Designing a nanobody against a DUF3194 protein

The target is a DUF3194 domain-containing protein from a Thermoprotei archaeon.

Target sequence: MKARNIEEALRRVQEEVIAYITKLVPPEELLDVNVSLQFDQGVLDVDVEVRLHEASFRNPMPIARRAVEYAIKLFESLWGGGIEGSRALNSREESP

Starting nanobody, numbered sequentially along the chain: QVQLQESGGGLVQAGSSLRLACAATGSLSDIRFMGWYRQAPGKQRGMVAIIFADGDAAYADSVKGRFTISRDNAKNTVYLQMNSLKPEDTATYYCHADRVSVDIDLDEDWDYWGQGTQVTVSS

Here is the predicted structure of the unmutated complex.
Amino acid sequence: MKARNIEEALRRVQEEVIAYITKLVPPEELLDVNVSLQFDQGVLDVDVEVRLHEASFRNPMPIARRAVEYAIKLFESLWGGGIEGSRALNSREESP
Amino acid sequence: QVQLQESGGGLVQAGSSLRLACAATGSLSDIRFMGWYRQAPGKQRGMVAIIFADGDAAYADSVKGRFTISRDNAKNTVYLQMNSLKPEDTATYYCHADRVSVDIDLDEDWDYWGQGTQVTVSS
């Protein structure tokens, strides 16, 4: 059994994914970023929410999807292989 | 494209130290972290140490307290200081870089690997 602190690994992944998203979106367009990770019974659940300012013309869905892909890849690097299942939730608030 | 060049491997006796270096060249702006992996014959490649852009590091349990990863940003070089080497540390050591483009439409590789450097520890 690994004695590593899973909570530290998940927190590091969360921090890195948030940092990545903030490179993809200019700060004036970004209202909120929410990255939630849970690892239970060999299954990683990933929830990324990207909310953009109403004046933004960007589509947050591809950004959130990319962030989920990166979260999974980074977690595999830090924790090792054998991850089963993952889930992404995309939500956005946008007023043209 | 990222190119990685390892150096510093060799044959040493148990208890000795070695320092590996990995110099990175190419398109370095999107590198998120670099690290070292190792693979012994008949085993899967496993993580040894990772260093993030902010200098924080993560280690495999088997090397904690003996190995130290560090980075020289001016030279774009990552080092692995390996102390108190044991025969079970014998492996090919690979430098790794994780690169993720800020252009989400690009379909580029995320993982870049060196060719490996052999470390052999005799009793």

All structures and binding effects here are computed, not measured, and could be mistaken.

Would one expect Ile50Val/Phe52Arg/Asp98Glu/Leu106Pro to bind less well than the starting design?

Result: Yes, much weaker binding is predicted, and the starting sequence remains the working design. The variant cannot be placed reliably, so no single replacement can be blamed. One suspect is Arg52, which puts a positive charge in CDR2 where phenylalanine rests against target Arg12, Glu16, Leu74 and Leu78.

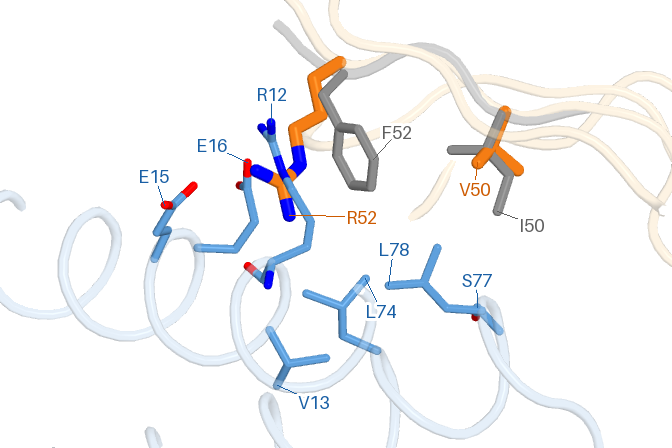
Phe52Arg/Ile50Val overlaid on the earlier pose, with old side chains gray, new ones orange and target residues, including Arg12, Glu16 and Leu78, blue. Only one of the repeated predictions is pictured each time, with dashes for its possible hydrogen bonds; only those that persist from model to model count as bonds in the text.

How does Val102Leu, in CDR3, compare with the working design?

Result: Its predicted affinity is a close match, so valine stays. Leucine keeps valine's contacts with target Lys23 and Leu24 and also reaches Tyr20. Losing the salt bridge from binder Arg32 to target Glu16 may offset that gain.

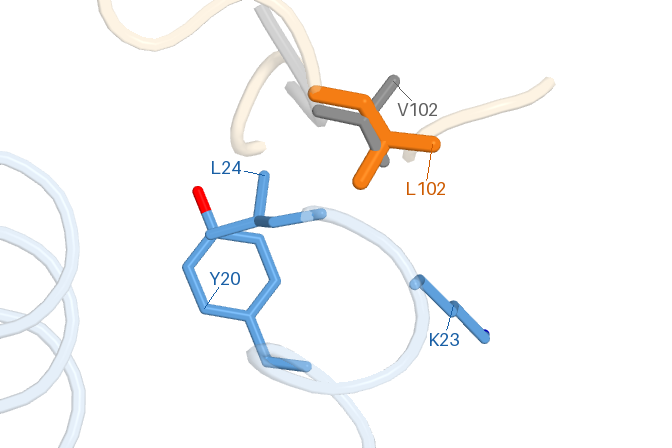
Val102Leu with target Tyr20, Lys23 and Leu24.

Does Val102Ile strengthen, weaken or preserve binding?

Result: It preserves binding, by this estimate, and is not adopted. Isoleucine touches target Lys23 but lets go of Leu24. The position seems indifferent among these aliphatic side chains.

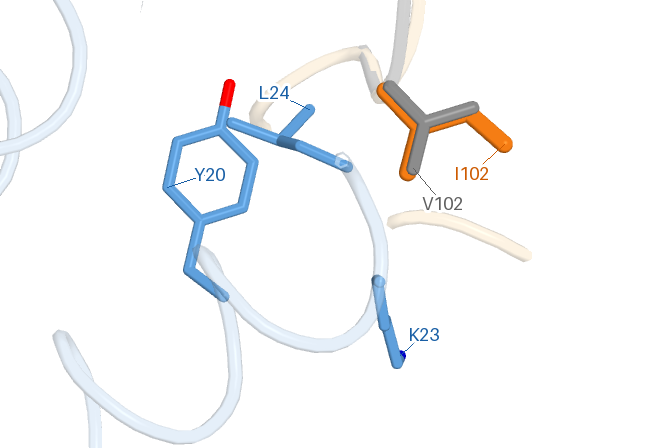
Val102Ile with target Tyr20, Lys23 and Leu24.

Should Asp56Lys/Asp98Lys/Ser101Tyr/Asp103Arg be carried forward?

Result: No, it is predicted to undermine binding severely. No dependable pose emerges, but charge repulsion is a plausible cause. Binder Asp56 and Asp98 pair with target Arg12 and Lys73, Asp103 grazes target Arg66, and each of these acids becomes positive.

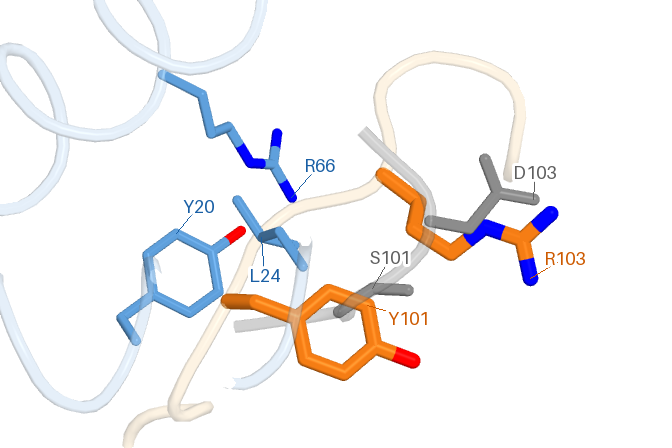
Ser101Tyr/Asp103Arg overlaid on the earlier pose, with target Tyr20, Leu24 and Arg66.

What happens to affinity with Phe33Trp, in CDR1?

Result: Predicted affinity holds steady, and the working design is unchanged. Tryptophan keeps phenylalanine's contacts with target Leu74 and Ser77 and adds a hydrogen bond to Tyr70. Other gains and losses may cancel: binder Asp30 meets target Lys23, for instance, while Ser101 loses its backbone hydrogen bond to target Tyr20.

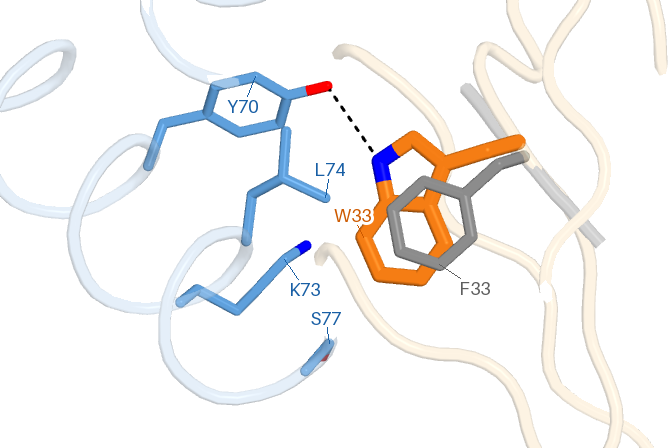
Phe33Trp with target Tyr70, Lys73, Leu74 and Ser77.

Would one expect Asp98Gly to bind less well than the working design?

Result: Yes, weaker binding is expected, so it is dropped. This CDR3 aspartate hydrogen-bonds to target Tyr70 and both lies against and pairs with Lys73. The variant's pose is uncertain, but glycine has no side chain to offer either residue and may also loosen the loop.

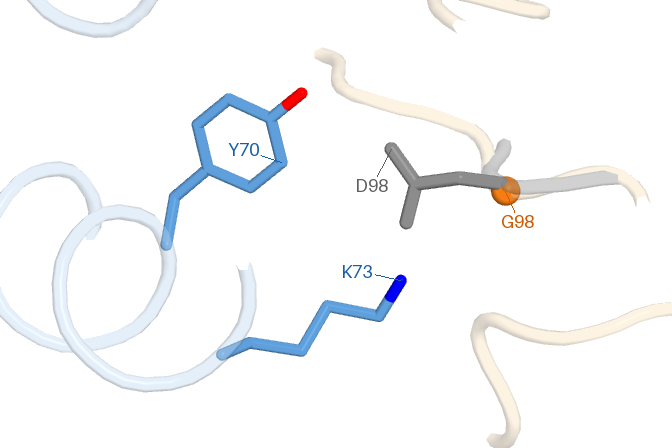
Asp98Gly overlaid on the earlier pose, with target Tyr70 and Lys73.

How does Asp54Gln, in CDR2, compare with the working design?

Result: It falls short in predicted affinity and is set aside. Aspartate forms a salt bridge with target Arg12, which neutral glutamine cannot do. That is a likely explanation, though the new pose is unreliable.

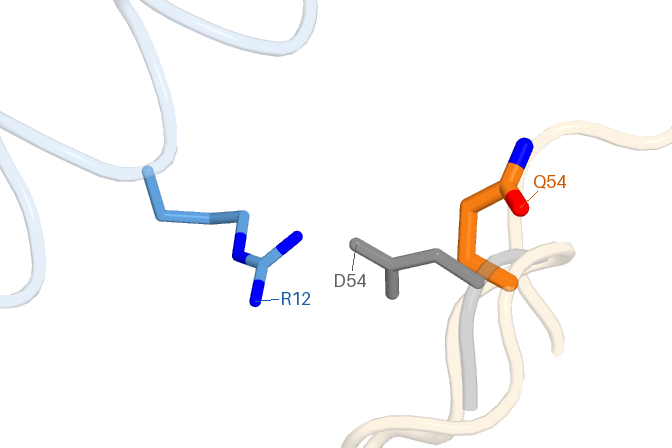
Asp54Gln with target Arg12.

Does Asp103Ser strengthen, weaken or preserve binding?

Result: It weakens binding, by this estimate, so aspartate stays. This CDR3 residue only brushes target Arg66, and the variant has no trustworthy pose, so contacts do not explain the loss. Longer-range attraction or loop shape could matter.

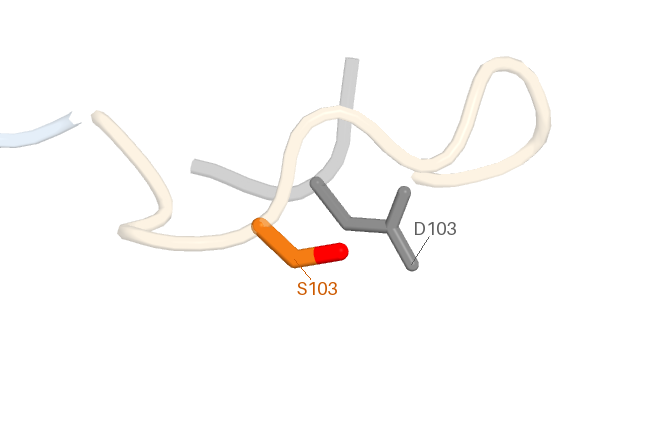
Asp103Ser, with no target residue near enough to draw.

Should Phe52Tyr be carried forward?

Result: No, a large loss of binding is predicted, with no convincing pose. Tyrosine adds only a hydroxyl, but the ring sits among target Arg12, Glu16, Leu74 and Leu78. That spot may have neither room nor a partner for a polar tip.

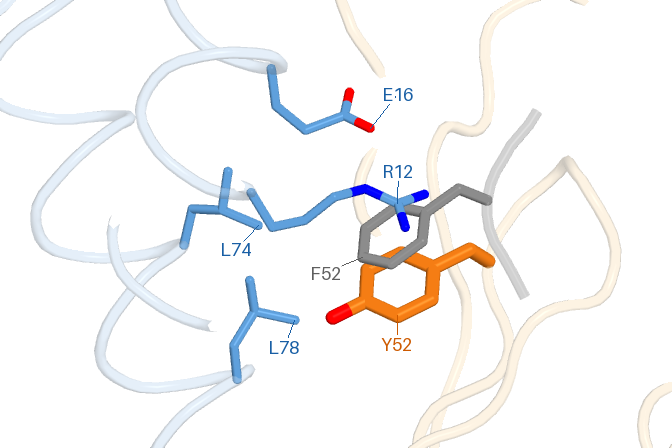
Phe52Tyr with target Arg12, Glu16, Leu74 and Leu78.

What happens to affinity with Phe52Glu/Asp98Lys/Trp110Tyr/Asp111Trp?

Result: Predicted affinity falls sharply, and the set is discarded. Binder Asp98 and Asp111 both give up the charge that pairs with target Lys73. Glutamate displaces the ring at 52, and a smaller ring replaces CDR3's Trp110, which covers target Arg66, Glu69, Tyr70 and Lys73. Any of these could contribute, and the pose is too uncertain to say more.

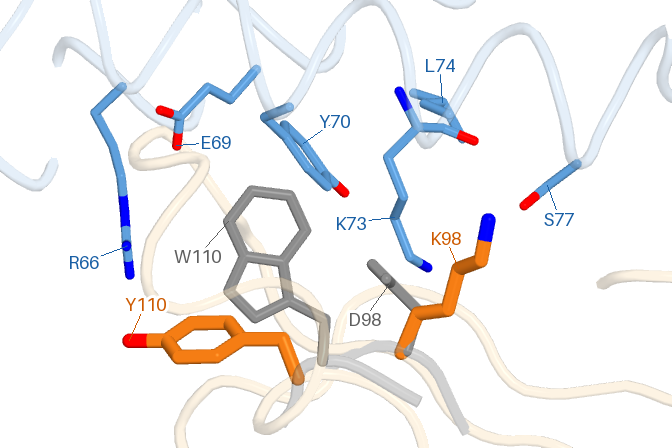
Trp110Tyr/Asp98Lys overlaid on the earlier pose, with target Arg66, Glu69, Tyr70 and Lys73.

Would one expect Phe33Val to bind less well than the working design?

Result: No, better binding is predicted, and this becomes the working design. Valine gives up the ring's packing on target Leu74 and Ser77 and only skims Glu16, Tyr70 and Leu74. Binder Ile50 shifts from target Ser77 to Leu78, a more hydrophobic partner, but the contacts do not clearly account for the gain.

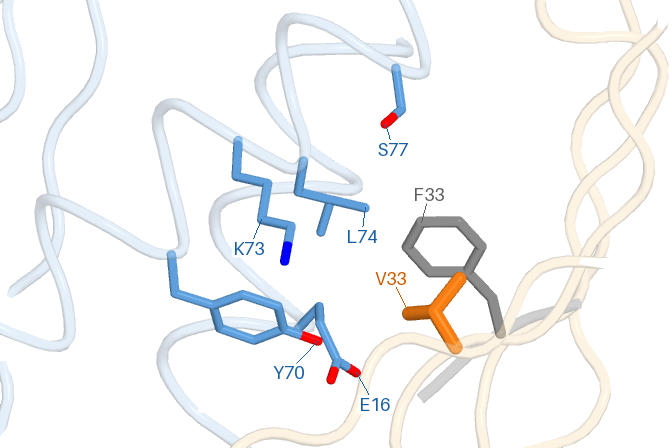
Phe33Val with target Glu16, Tyr70, Leu74 and Ser77.

How does Ala58Phe, in CDR2, compare with the working design?

Result: It comes out ahead in predicted affinity and joins Val33 in the working design. Alanine hardly reaches target Leu78, whereas phenylalanine lies against Leu78, Glu8 and Arg12. Binder Ile50 also regains target Ser77. The ring probably helps by covering the leucine and the carbon stems of the charged side chains.

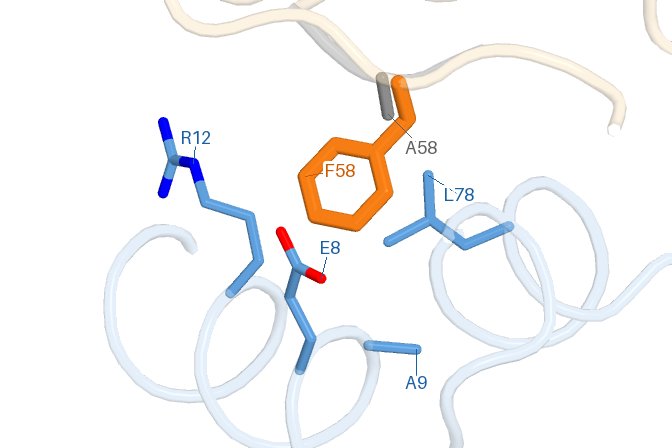
Ala58Phe with target Glu8, Ala9, Arg12 and Leu78.

Does Ile50Val/Phe52Trp/Asp56Ile/Asp103Arg strengthen, weaken or preserve binding?

Result: It weakens binding greatly, by this estimate, and is rejected. No reliable pose is found. Tryptophan may crowd position 52, Ile56 cannot form a salt bridge with target Arg12, and Arg103 may repel target Arg66, but these effects cannot be separated.

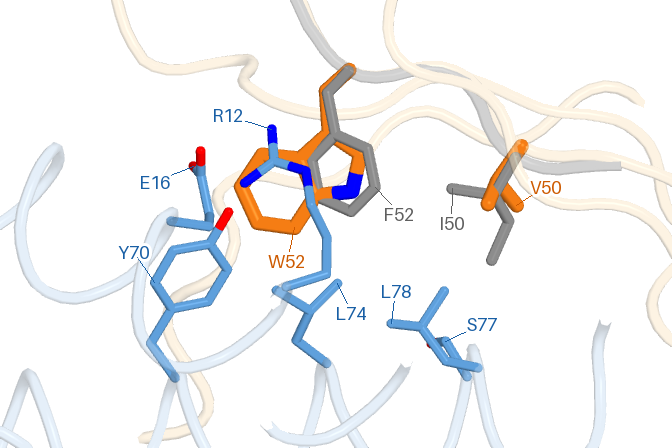
Phe52Trp/Ile50Val overlaid on the earlier pose, with target Arg12, Glu16, Leu74, Ser77 and Leu78.

Should Phe52Val be carried forward?

Result: No, it is predicted to undermine binding. Of the ring's former partners, valine keeps only a light touch on target Leu74. Binder Asp54 also loses its salt bridge to target Arg12, and Phe58 leaves target Glu8. Taken with the tyrosine result, this suggests a site that needs filling with a nonpolar group of phenylalanine's size.

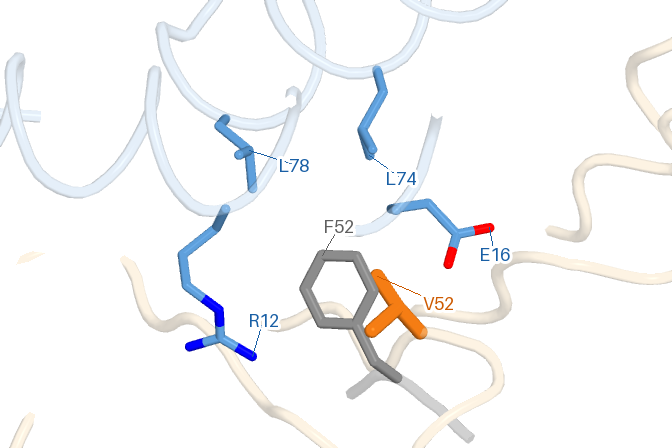
Phe52Val with target Arg12, Glu16, Leu74 and Leu78.

What happens to affinity with Phe58Glu/Val100Thr/Leu106Glu/Trp110Tyr?

Result: Predicted affinity drops steeply, so the working design stands. Glu58 brings negative charge near target Glu8, Thr100 adds polarity against target Tyr20 and Tyr70, and Tyr110 offers less surface than tryptophan. Lost hydrophobic packing is a reasonable guess, with no credible pose to check it against.

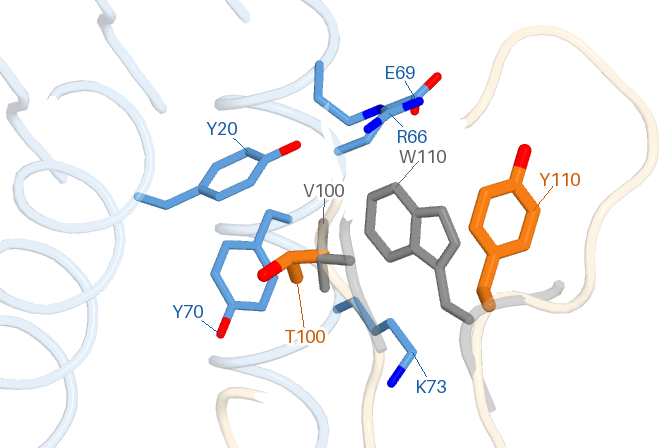
Trp110Tyr/Val100Thr overlaid on the earlier pose, with target Tyr20, Arg66, Glu69, Tyr70 and Lys73.

Would one expect Phe52Gly/Asp98Leu/Ser101Ala/Leu106Arg to bind less well than the working design?

Result: Yes, weaker binding is expected, and none is kept. Gly52 makes no lasting contact, and binder Asp54 and Asp56 both lose their salt bridges to target Arg12. Leu98 trades the salt bridge with target Lys73 for packing on Tyr70. A backbone hydrogen bond to target Arg66 disappears at position 101 and appears at 106. The vacancy at 52 may contribute, as it seems to with valine.

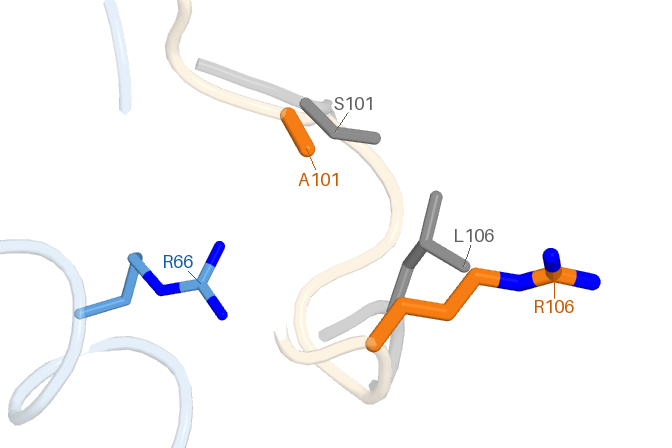
Ser101Ala/Leu106Arg with target Arg66.

How does Val33Tyr/Asp98Val/Ser101Gly/Ile104Leu compare with the working design?

Result: It is far ahead in predicted affinity and becomes the working design. Where valine makes only light contact, Tyr33 lies against target Tyr70, Leu74 and Ser77 and hydrogen-bonds to Ser77. Val98 replaces the salt bridge to target Lys73 with packing, so an acid is not essential here in this combination.

Gly101 retains the backbone hydrogen bonds to target Tyr20 and Arg66. Leu104 keeps isoleucine's packing on target Leu24, Pro62, Ile63 and Arg66 but loses its backbone bond to Arg66, while binder Ser29 gains one to target Lys23. No replacement is tested alone, so the credit belongs to the set.

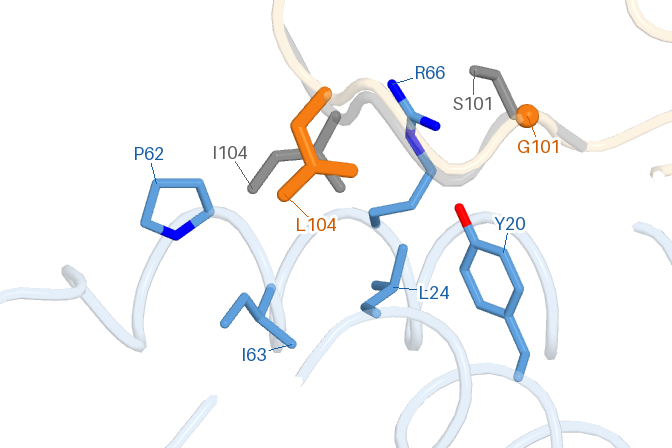
Ile104Leu/Ser101Gly with target Tyr20, Leu24, Pro62, Ile63 and Arg66.

This is the best design overall, with a confidently modelled interface and far better predicted binding than the start. It carries Phe33Tyr/Ala58Phe/Asp98Val/Ser101Gly/Ile104Leu.

Final sequence: QVQLQESGGGLVQAGSSLRLACAATGSLSDIRYMGWYRQAPGKQRGMVAIIFADGDAFYADSVKGRFTISRDNAKNTVYLQMNSLKPEDTATYYCHAVRVGVDLDLDEDWDYWGQGTQVTVSS

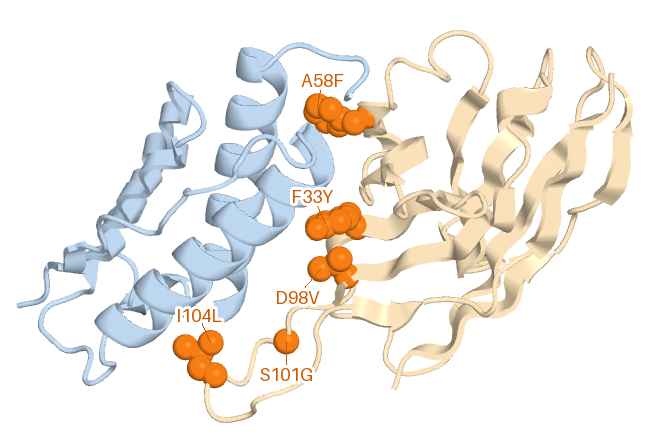
The final complex, with the target pale blue, the binder pale orange and side chains that differ from the start as orange spheres.

The predictions favor a binder that covers the target's helices with hydrophobic side chains and meets its positive residues with acids. In CDR2, that means phenylalanines at 52 and 58 over target Arg12 and Leu78, with aspartates at 54 and 56 pairing with Arg12. In CDR1, Arg32 pairs with target Glu16. Size alone is no guide at 33: valine improves on phenylalanine, and tyrosine features in the best combination.

In CDR3, the favored design sets Val100 against target Tyr20 and Tyr70, Leu104 against Leu24, Pro62 and Ile63, and Trp110 across the helix from Arg66 to Lys73. Val98 and Asp111 supply packing and charge for target Lys73, position 101 bonds through its backbone, and 102 accepts valine, leucine or isoleucine.

The predictions argue against replacing Phe52, neutralizing Asp54, or putting glycine at 98 or serine at 103. Less certainly, since it is tried only in combinations, they also discourage placing positive charge opposite target Arg12, Arg66 or Lys73.